Substitutions in a minibinder against a Comamonadaceae nitroreductase family protein

The target is a nitroreductase family protein from Comamonadaceae, possibly a single domain of it. Its site combines exposed strands, a largely nonpolar helical surface and several lysines and arginines.

Target sequence: ELAQILSAAAHAPDHGQLVPWRFVLVPEASRTPLADVFAQALLERDPAATPEQAEQAREKAYRSPVLLLAVVDAERGDADIDLAERTVSAGCAVQNMLLMATAQGYGSALTSGKALKADSLRALFQLAPSELALCFVSIGTVLSRKAVRARPVASAYVSTLDASRGVVPGF

Starting binder, 66 residues: SSSLDPRGTFNESDFDEDDDDERVWELGISREELKKLVDSLMEAYGDDKESEFGKFVNLLAEALKQ

The binder meets the site with a long N-terminal loop, a short strand and two helices. All structures and binding effects here come from computation, not measurement. Each variant is made from, and compared with, the best design so far, called the parent.

1. Relative to the parent, p.Gly8Asp with p.Ile29Leu and p.Phe56Leu is predicted to bind about the same. Asp8 keeps the backbone hydrogen bond to target Thr141 and adds contact with Pro65, while position 29 stays peripheral. In the second helix, Phe56 reaches target Ala8, His11, Asn96, Leu99 and Met100, whereas leucine reaches only His11. The ring may be dispensable, or its loss offset.

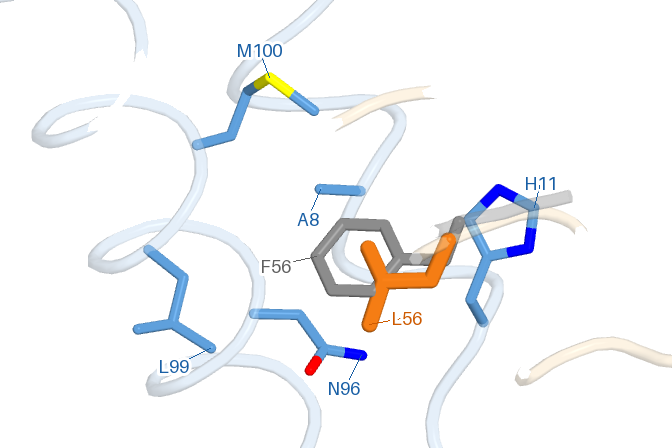
Binder p.Phe56Leu, with the old side chain gray, the new one orange and target Ala8, His11, Asn96, Leu99 and Met100 blue. The close-ups each come from a single predicted structure, whose polar contacts are dashed; only those that persist from model to model count as bonds in the text.

2. Against the target, the form carrying p.Arg7Phe, p.Ile29Gln and p.Ser30Tyr is predicted to perform worse than the parent. Loop residue Arg7 originally lies against target Tyr106, and positions 29 and 30 only graze the site. The variant cannot be placed reliably, so contacts do not identify the cause.

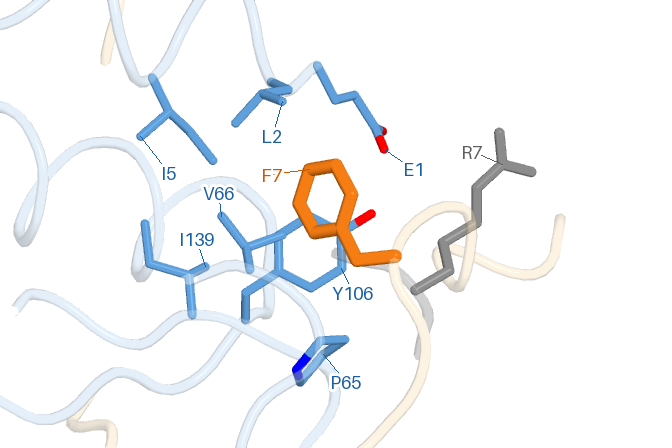
Binder p.Arg7Phe near target Leu2, Val66 and Tyr106.

3. Against the parent, p.Glu26Phe is predicted to make a better binder. Just past the binder's strand, glutamate's salt bridge to target Arg149 gives way to contacts with target Ala109 and Lys146. Covering a methyl group and lysine's aliphatic stem plausibly repays the lost ion pair. Binder Asp21 also gains a salt bridge to target Lys114. This variant becomes the parent.

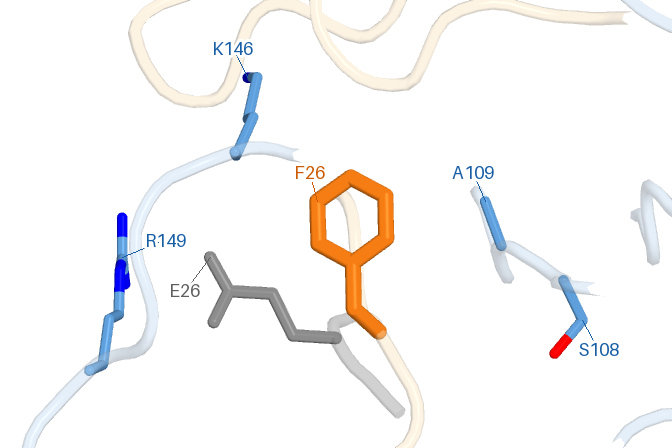
Binder p.Glu26Phe among target Ser108, Ala109, Lys146 and Arg149.

4. Grafting p.Asn11Arg, p.Glu12Asp and p.Val24Asp onto the parent greatly loosens its predicted grip. Arg11 loses a hydrogen bond to target Ser144, and the shorter Asp12 loses the salt bridge to target Arg145. Asp24 trades contact with target Thr111 for pairing with Lys146. Aspartate suits strands poorly, which may explain why nearby binder Asp21 loses its backbone bond to target Lys114, although no substitution is isolated.

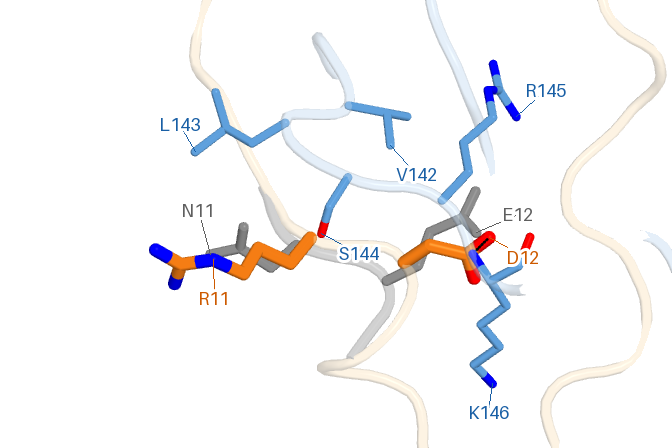
Binder p.Glu12Asp and p.Asn11Arg beside target Val142 through Lys146.

5. Relative to the parent, p.Glu12Leu with p.Arg23Tyr and p.Glu52Asp is expected to bind about equally. Leu12 keeps contact with target Val142 but gives up glutamate's polar links. Tyr23 retains the backbone bond to target Ser112 and rests against Ser112 and Gly113, while Asp52 largely withdraws from target His11. Gains and losses may cancel.

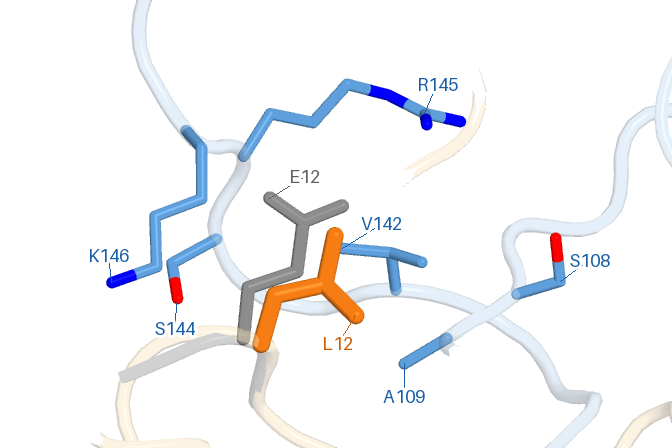
Binder p.Glu12Leu near target Val142, Ser144, Arg145 and Lys146.

6. The p.Pro6Val, p.Leu60Tyr and p.Leu64Tyr form performs worse than the parent in the prediction. Val6 exchanges target Val66 for Leu2, and Tyr64 stays on target Ala103. Tyr60 adds hydrogen bonds to the target backbone at Asn96 and Met100, yet binder Glu52 loses a bond to target His11 and binder Phe56 leaves target Ala8. Extra bulk may displace the second helix.

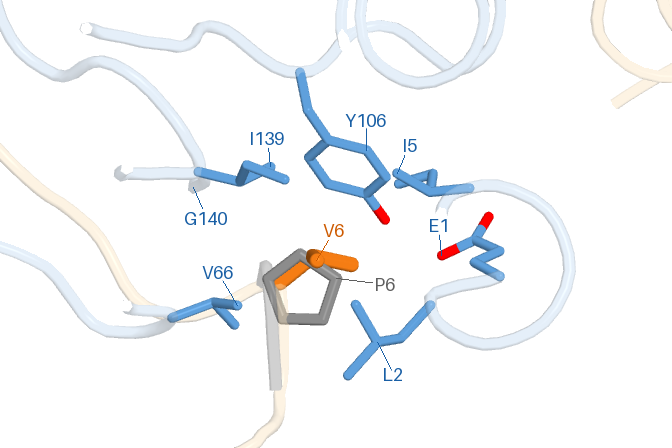
Binder p.Pro6Val among target Leu2, Val66, Tyr106 and Ile139.

7. Together, p.Leu4Ser, p.Gly28Asp and p.Phe56Leu are predicted to leave binding essentially unchanged. The small, polar Ser4 keeps target Leu25 but loses Pro27, and Asp28 forms a salt bridge with target Arg151. Leu56 again covers less than phenylalanine, touching target His11 and Asn96. The new ion pair may balance the reduced packing.

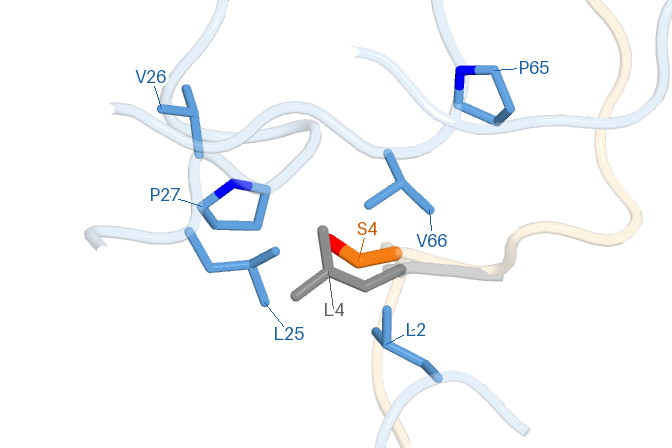
Binder p.Leu4Ser beside target Leu25, Val26 and Pro27.

8. Grafting p.Trp25Leu, p.Ser30Thr and p.Leu59Glu onto the parent improves its predicted grip. In the strand, Leu25 preserves both packing and backbone pairing with target Leu110, so the indole appears unnecessary. Thr30 remains marginal. In the second helix, Glu59 replaces a nonpolar contact with a hydrogen bond to target His11, a plausible but unisolated source of the gain. All three are carried forward.

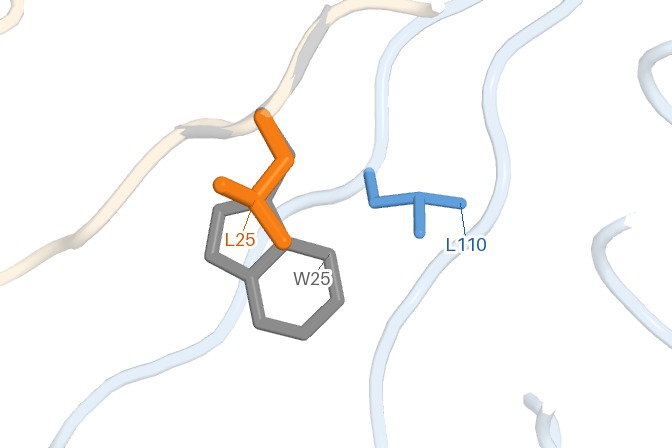
Binder p.Trp25Leu beside target Leu110.

9. Relative to the parent, p.Glu22Pro with p.Leu34Pro and p.Leu64Phe is predicted to bind far worse. In the parent, Glu22 pairs with target Arg63, Leu34 covers target Leu99, Thr102 and Ala103, and Leu64 touches that same alanine. No dependable bound arrangement emerges for the variant. Proline lacks an amide hydrogen and restricts the backbone, so it may disrupt both the strand and the first helix.

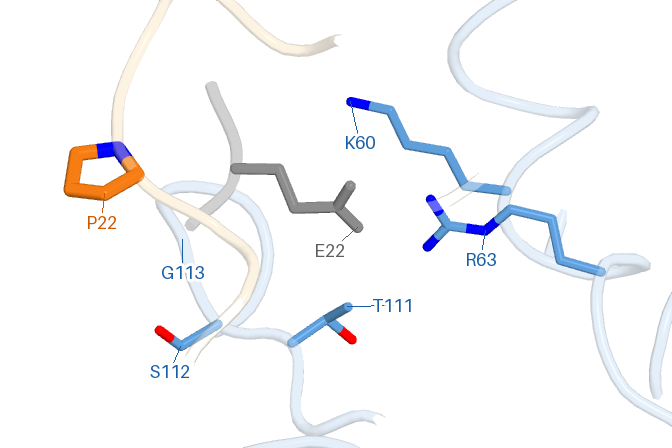
Binder p.Glu22Pro, laid onto the parent's pose, near target Lys60, Arg63 and Thr111.

10. The p.Phe10Lys, p.Val24Tyr and p.Thr30Tyr form is computed to perform far worse than the parent. Phe10 nestles among target Ser64, Gly107, Ser108 and Gly140 through Val142, whereas Lys10 holds no lasting contact. Tyr24 adds a hydrogen bond to target Arg63, and Tyr30 meets target Arg145 and Val148, suggesting a shifted pose. The cost of burying a charge in the ring's place is a likely contributor.

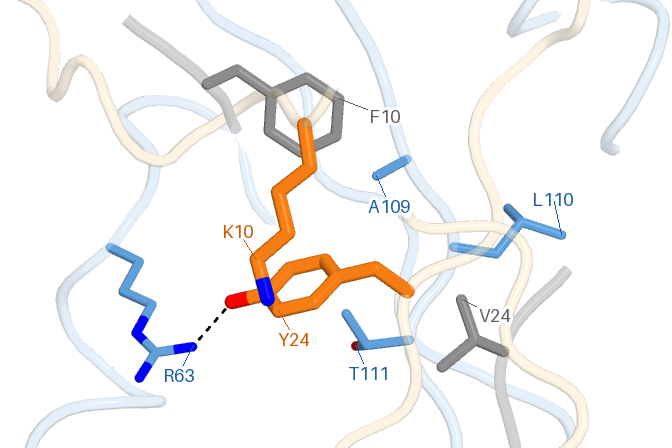
Binder p.Phe10Lys and p.Val24Tyr, with the parent laid onto the new pose, and target Arg63, Ala109, Leu110 and Thr111.

11. Against the parent, p.Leu60Trp is predicted to make a poorer binder. Tryptophan keeps target Leu99 and Met100 and adds Ala103. However, binder Glu52 loses a hydrogen bond to target His11, and binder Phe56 leaves target Ala8 and Asn96. The resemblance to variant 6 suggests that a large aromatic here pushes the second helix out of position.

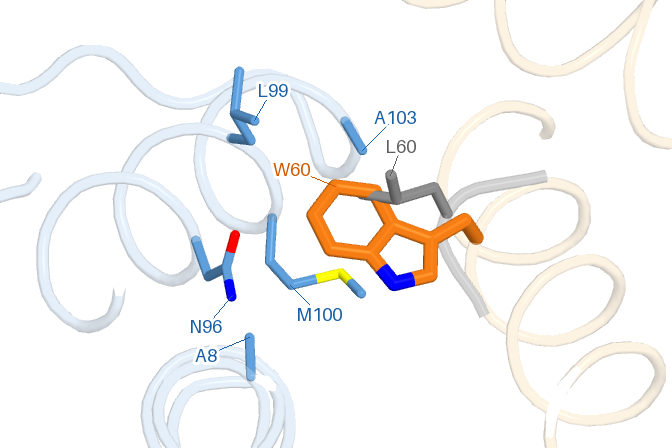
Binder p.Leu60Trp among target Ala8, Asn96, Leu99, Met100 and Ala103.

12. Grafting p.Glu12Leu alone onto the parent leaves its predicted grip about the same. Leucine still lies against target Val142 and Lys146, without the salt bridge to Arg145 or the hydrogen bonds to Ser144 and Lys146. Those polar links may yield little net benefit in competition with water.

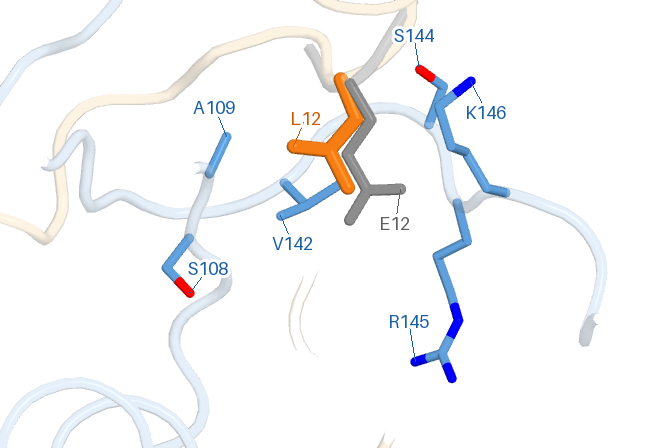
Binder p.Glu12Leu with target Val142, Arg145 and Lys146.

13. Relative to the parent, p.Glu12Leu with p.Phe56Leu and p.Leu64Phe is predicted to bind better. Leu12 behaves as in variant 12, Leu56 retains only target His11, and Phe64 presents a larger nonpolar face to target Ala103. Binder Arg31 gains a hydrogen bond to the backbone of target Thr102. Since Leu12 alone is neutral, the helix substitutions probably contribute, separately or in combination. All three are carried forward.

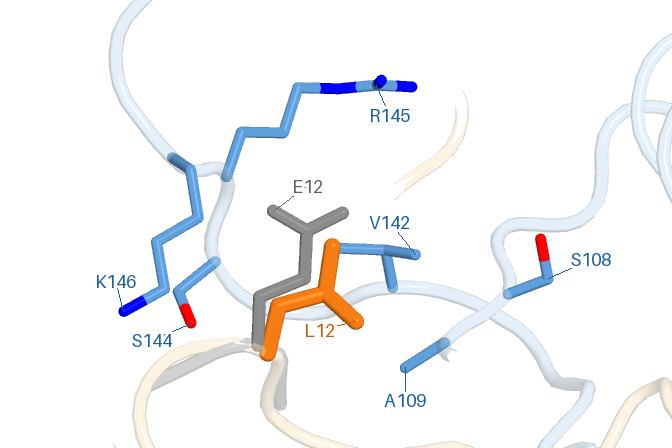
Binder p.Glu12Leu near target Ser108, Ala109, Val142 and Lys146.

14. The p.Arg23Tyr, p.Lys55Gln and p.Asn58His form is modelled to perform on a par with the parent. Tyr23 adds contact with target Gly113 and keeps the backbone bond to Ser112, which needs no particular side-chain group. Gln55 touches target His11 as lysine does, and position 58 stays off the interface.

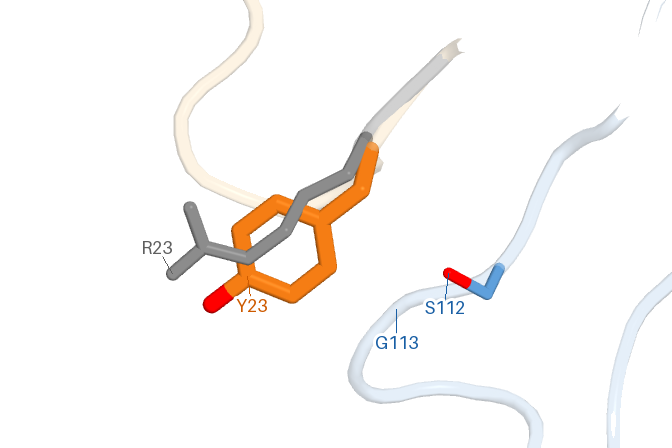
Binder p.Arg23Tyr beside target Ser112 and Gly113.

15. By itself, p.Asn58His is predicted to leave binding much as in the parent. Neither side chain at this second-helix position makes a persistent target contact, which fits the neutral result.

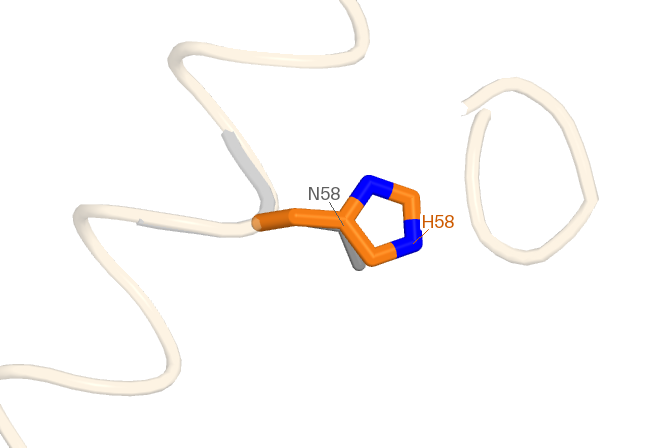
Binder p.Asn58His, with no target residue near enough to draw.

16. Grafting p.Asp21Glu, p.Glu22Arg and p.Leu27Ala onto the parent sharply loosens its predicted grip. Glu21 pairs with target Lys60 instead of Arg45 and Lys114. Arg22 forfeits the salt bridge to target Arg63 and brings positive charge to a basic patch. Ala27 loses leucine's packing against target Leu98, Leu99 and Thr102. Both electrostatic and hydrophobic losses probably matter, in unknown proportions.

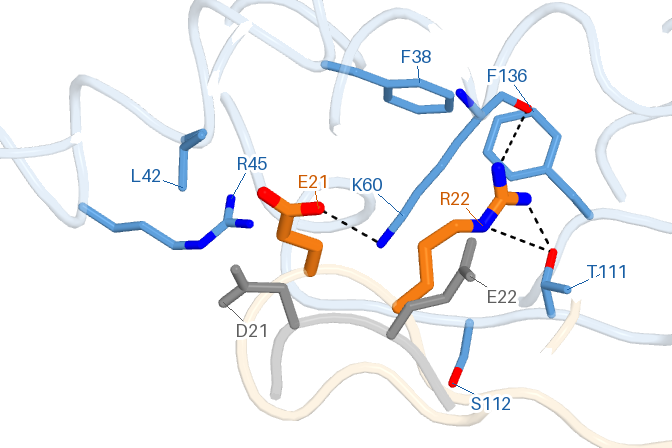
Binder p.Asp21Glu and p.Glu22Arg near target Arg45, Lys60, Thr111 and Ser112.

17. Relative to the parent, p.Glu52Asp is expected to bind about the same. The shorter acid still touches and hydrogen-bonds to target His11, so either length seems adequate in this background.

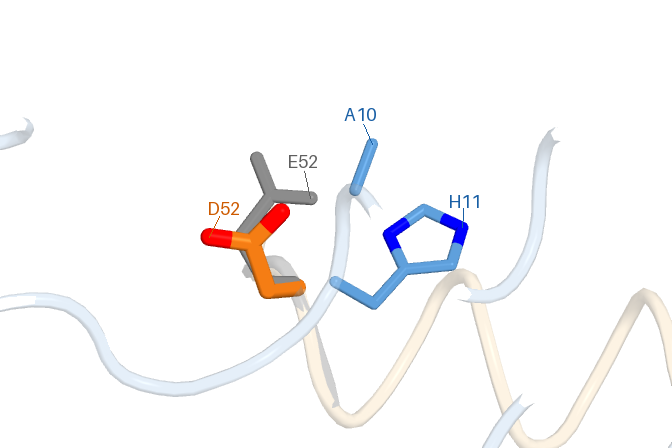
Binder p.Glu52Asp beside target Ala10 and His11.

18. The p.Gly28Pro form is predicted to perform on a par with the parent. The loop keeps its backbone hydrogen bond to target Arg151, although binder Leu27 slips from target Leu99 and Thr102. Added rigidity might offset that loss, but the contacts do not settle this.

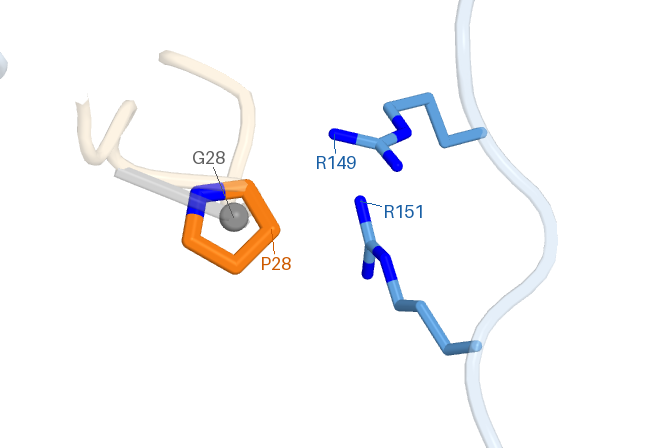
Binder p.Gly28Pro near target Arg149 and Arg151.

The best design overall is variant 13, predicted to bind far better than the start and with a confidently modelled interface. It carries p.Glu12Leu, p.Trp25Leu, p.Glu26Phe, p.Ser30Thr, p.Phe56Leu, p.Leu59Glu and p.Leu64Phe.

Final sequence: SSSLDPRGTFNLSDFDEDDDDERVLFLGITREELKKLVDSLMEAYGDDKESEFGKLVNELAEAFKQ

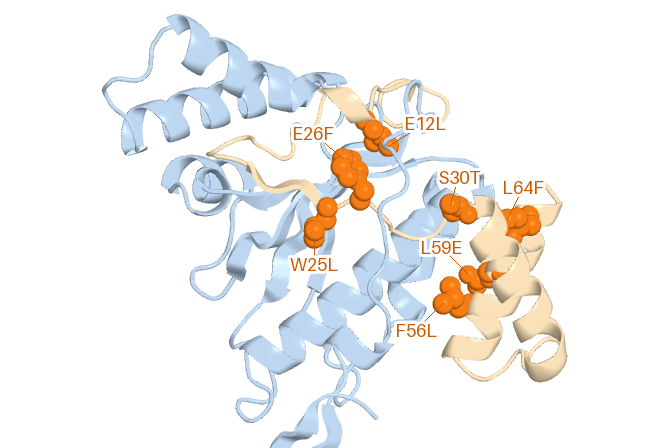
The final complex, with the target pale blue, the binder pale orange and side chains that differ from the start as orange spheres.

The predictions favor a binder whose N-terminal loop pairs its backbone with target Thr141 and Leu143, and whose strand pairs with target Leu110 and Ser112. On that framework they favor aromatics at binder positions 10 and 26, aliphatic residues at 24, 25, 27 and 34, and acids at 21 and 22 facing target Arg45, Arg63 and Lys114. In the second helix, the preferred design sets Leu56 and Glu59 beside target His11, Leu60 against target Leu99 and Met100, and Phe64 on target Ala103. Only Phe26 is shown to help on its own; the other gains come in groups.

Binder positions 12, 23, 28, 52 and 58 accept some change. The predictions disfavor a bulky aromatic at 60 and, on evidence from combined substitutions, lysine at 10, aspartate at 24, charge reversal at 22, truncation at 27, and proline within the strand or first helix.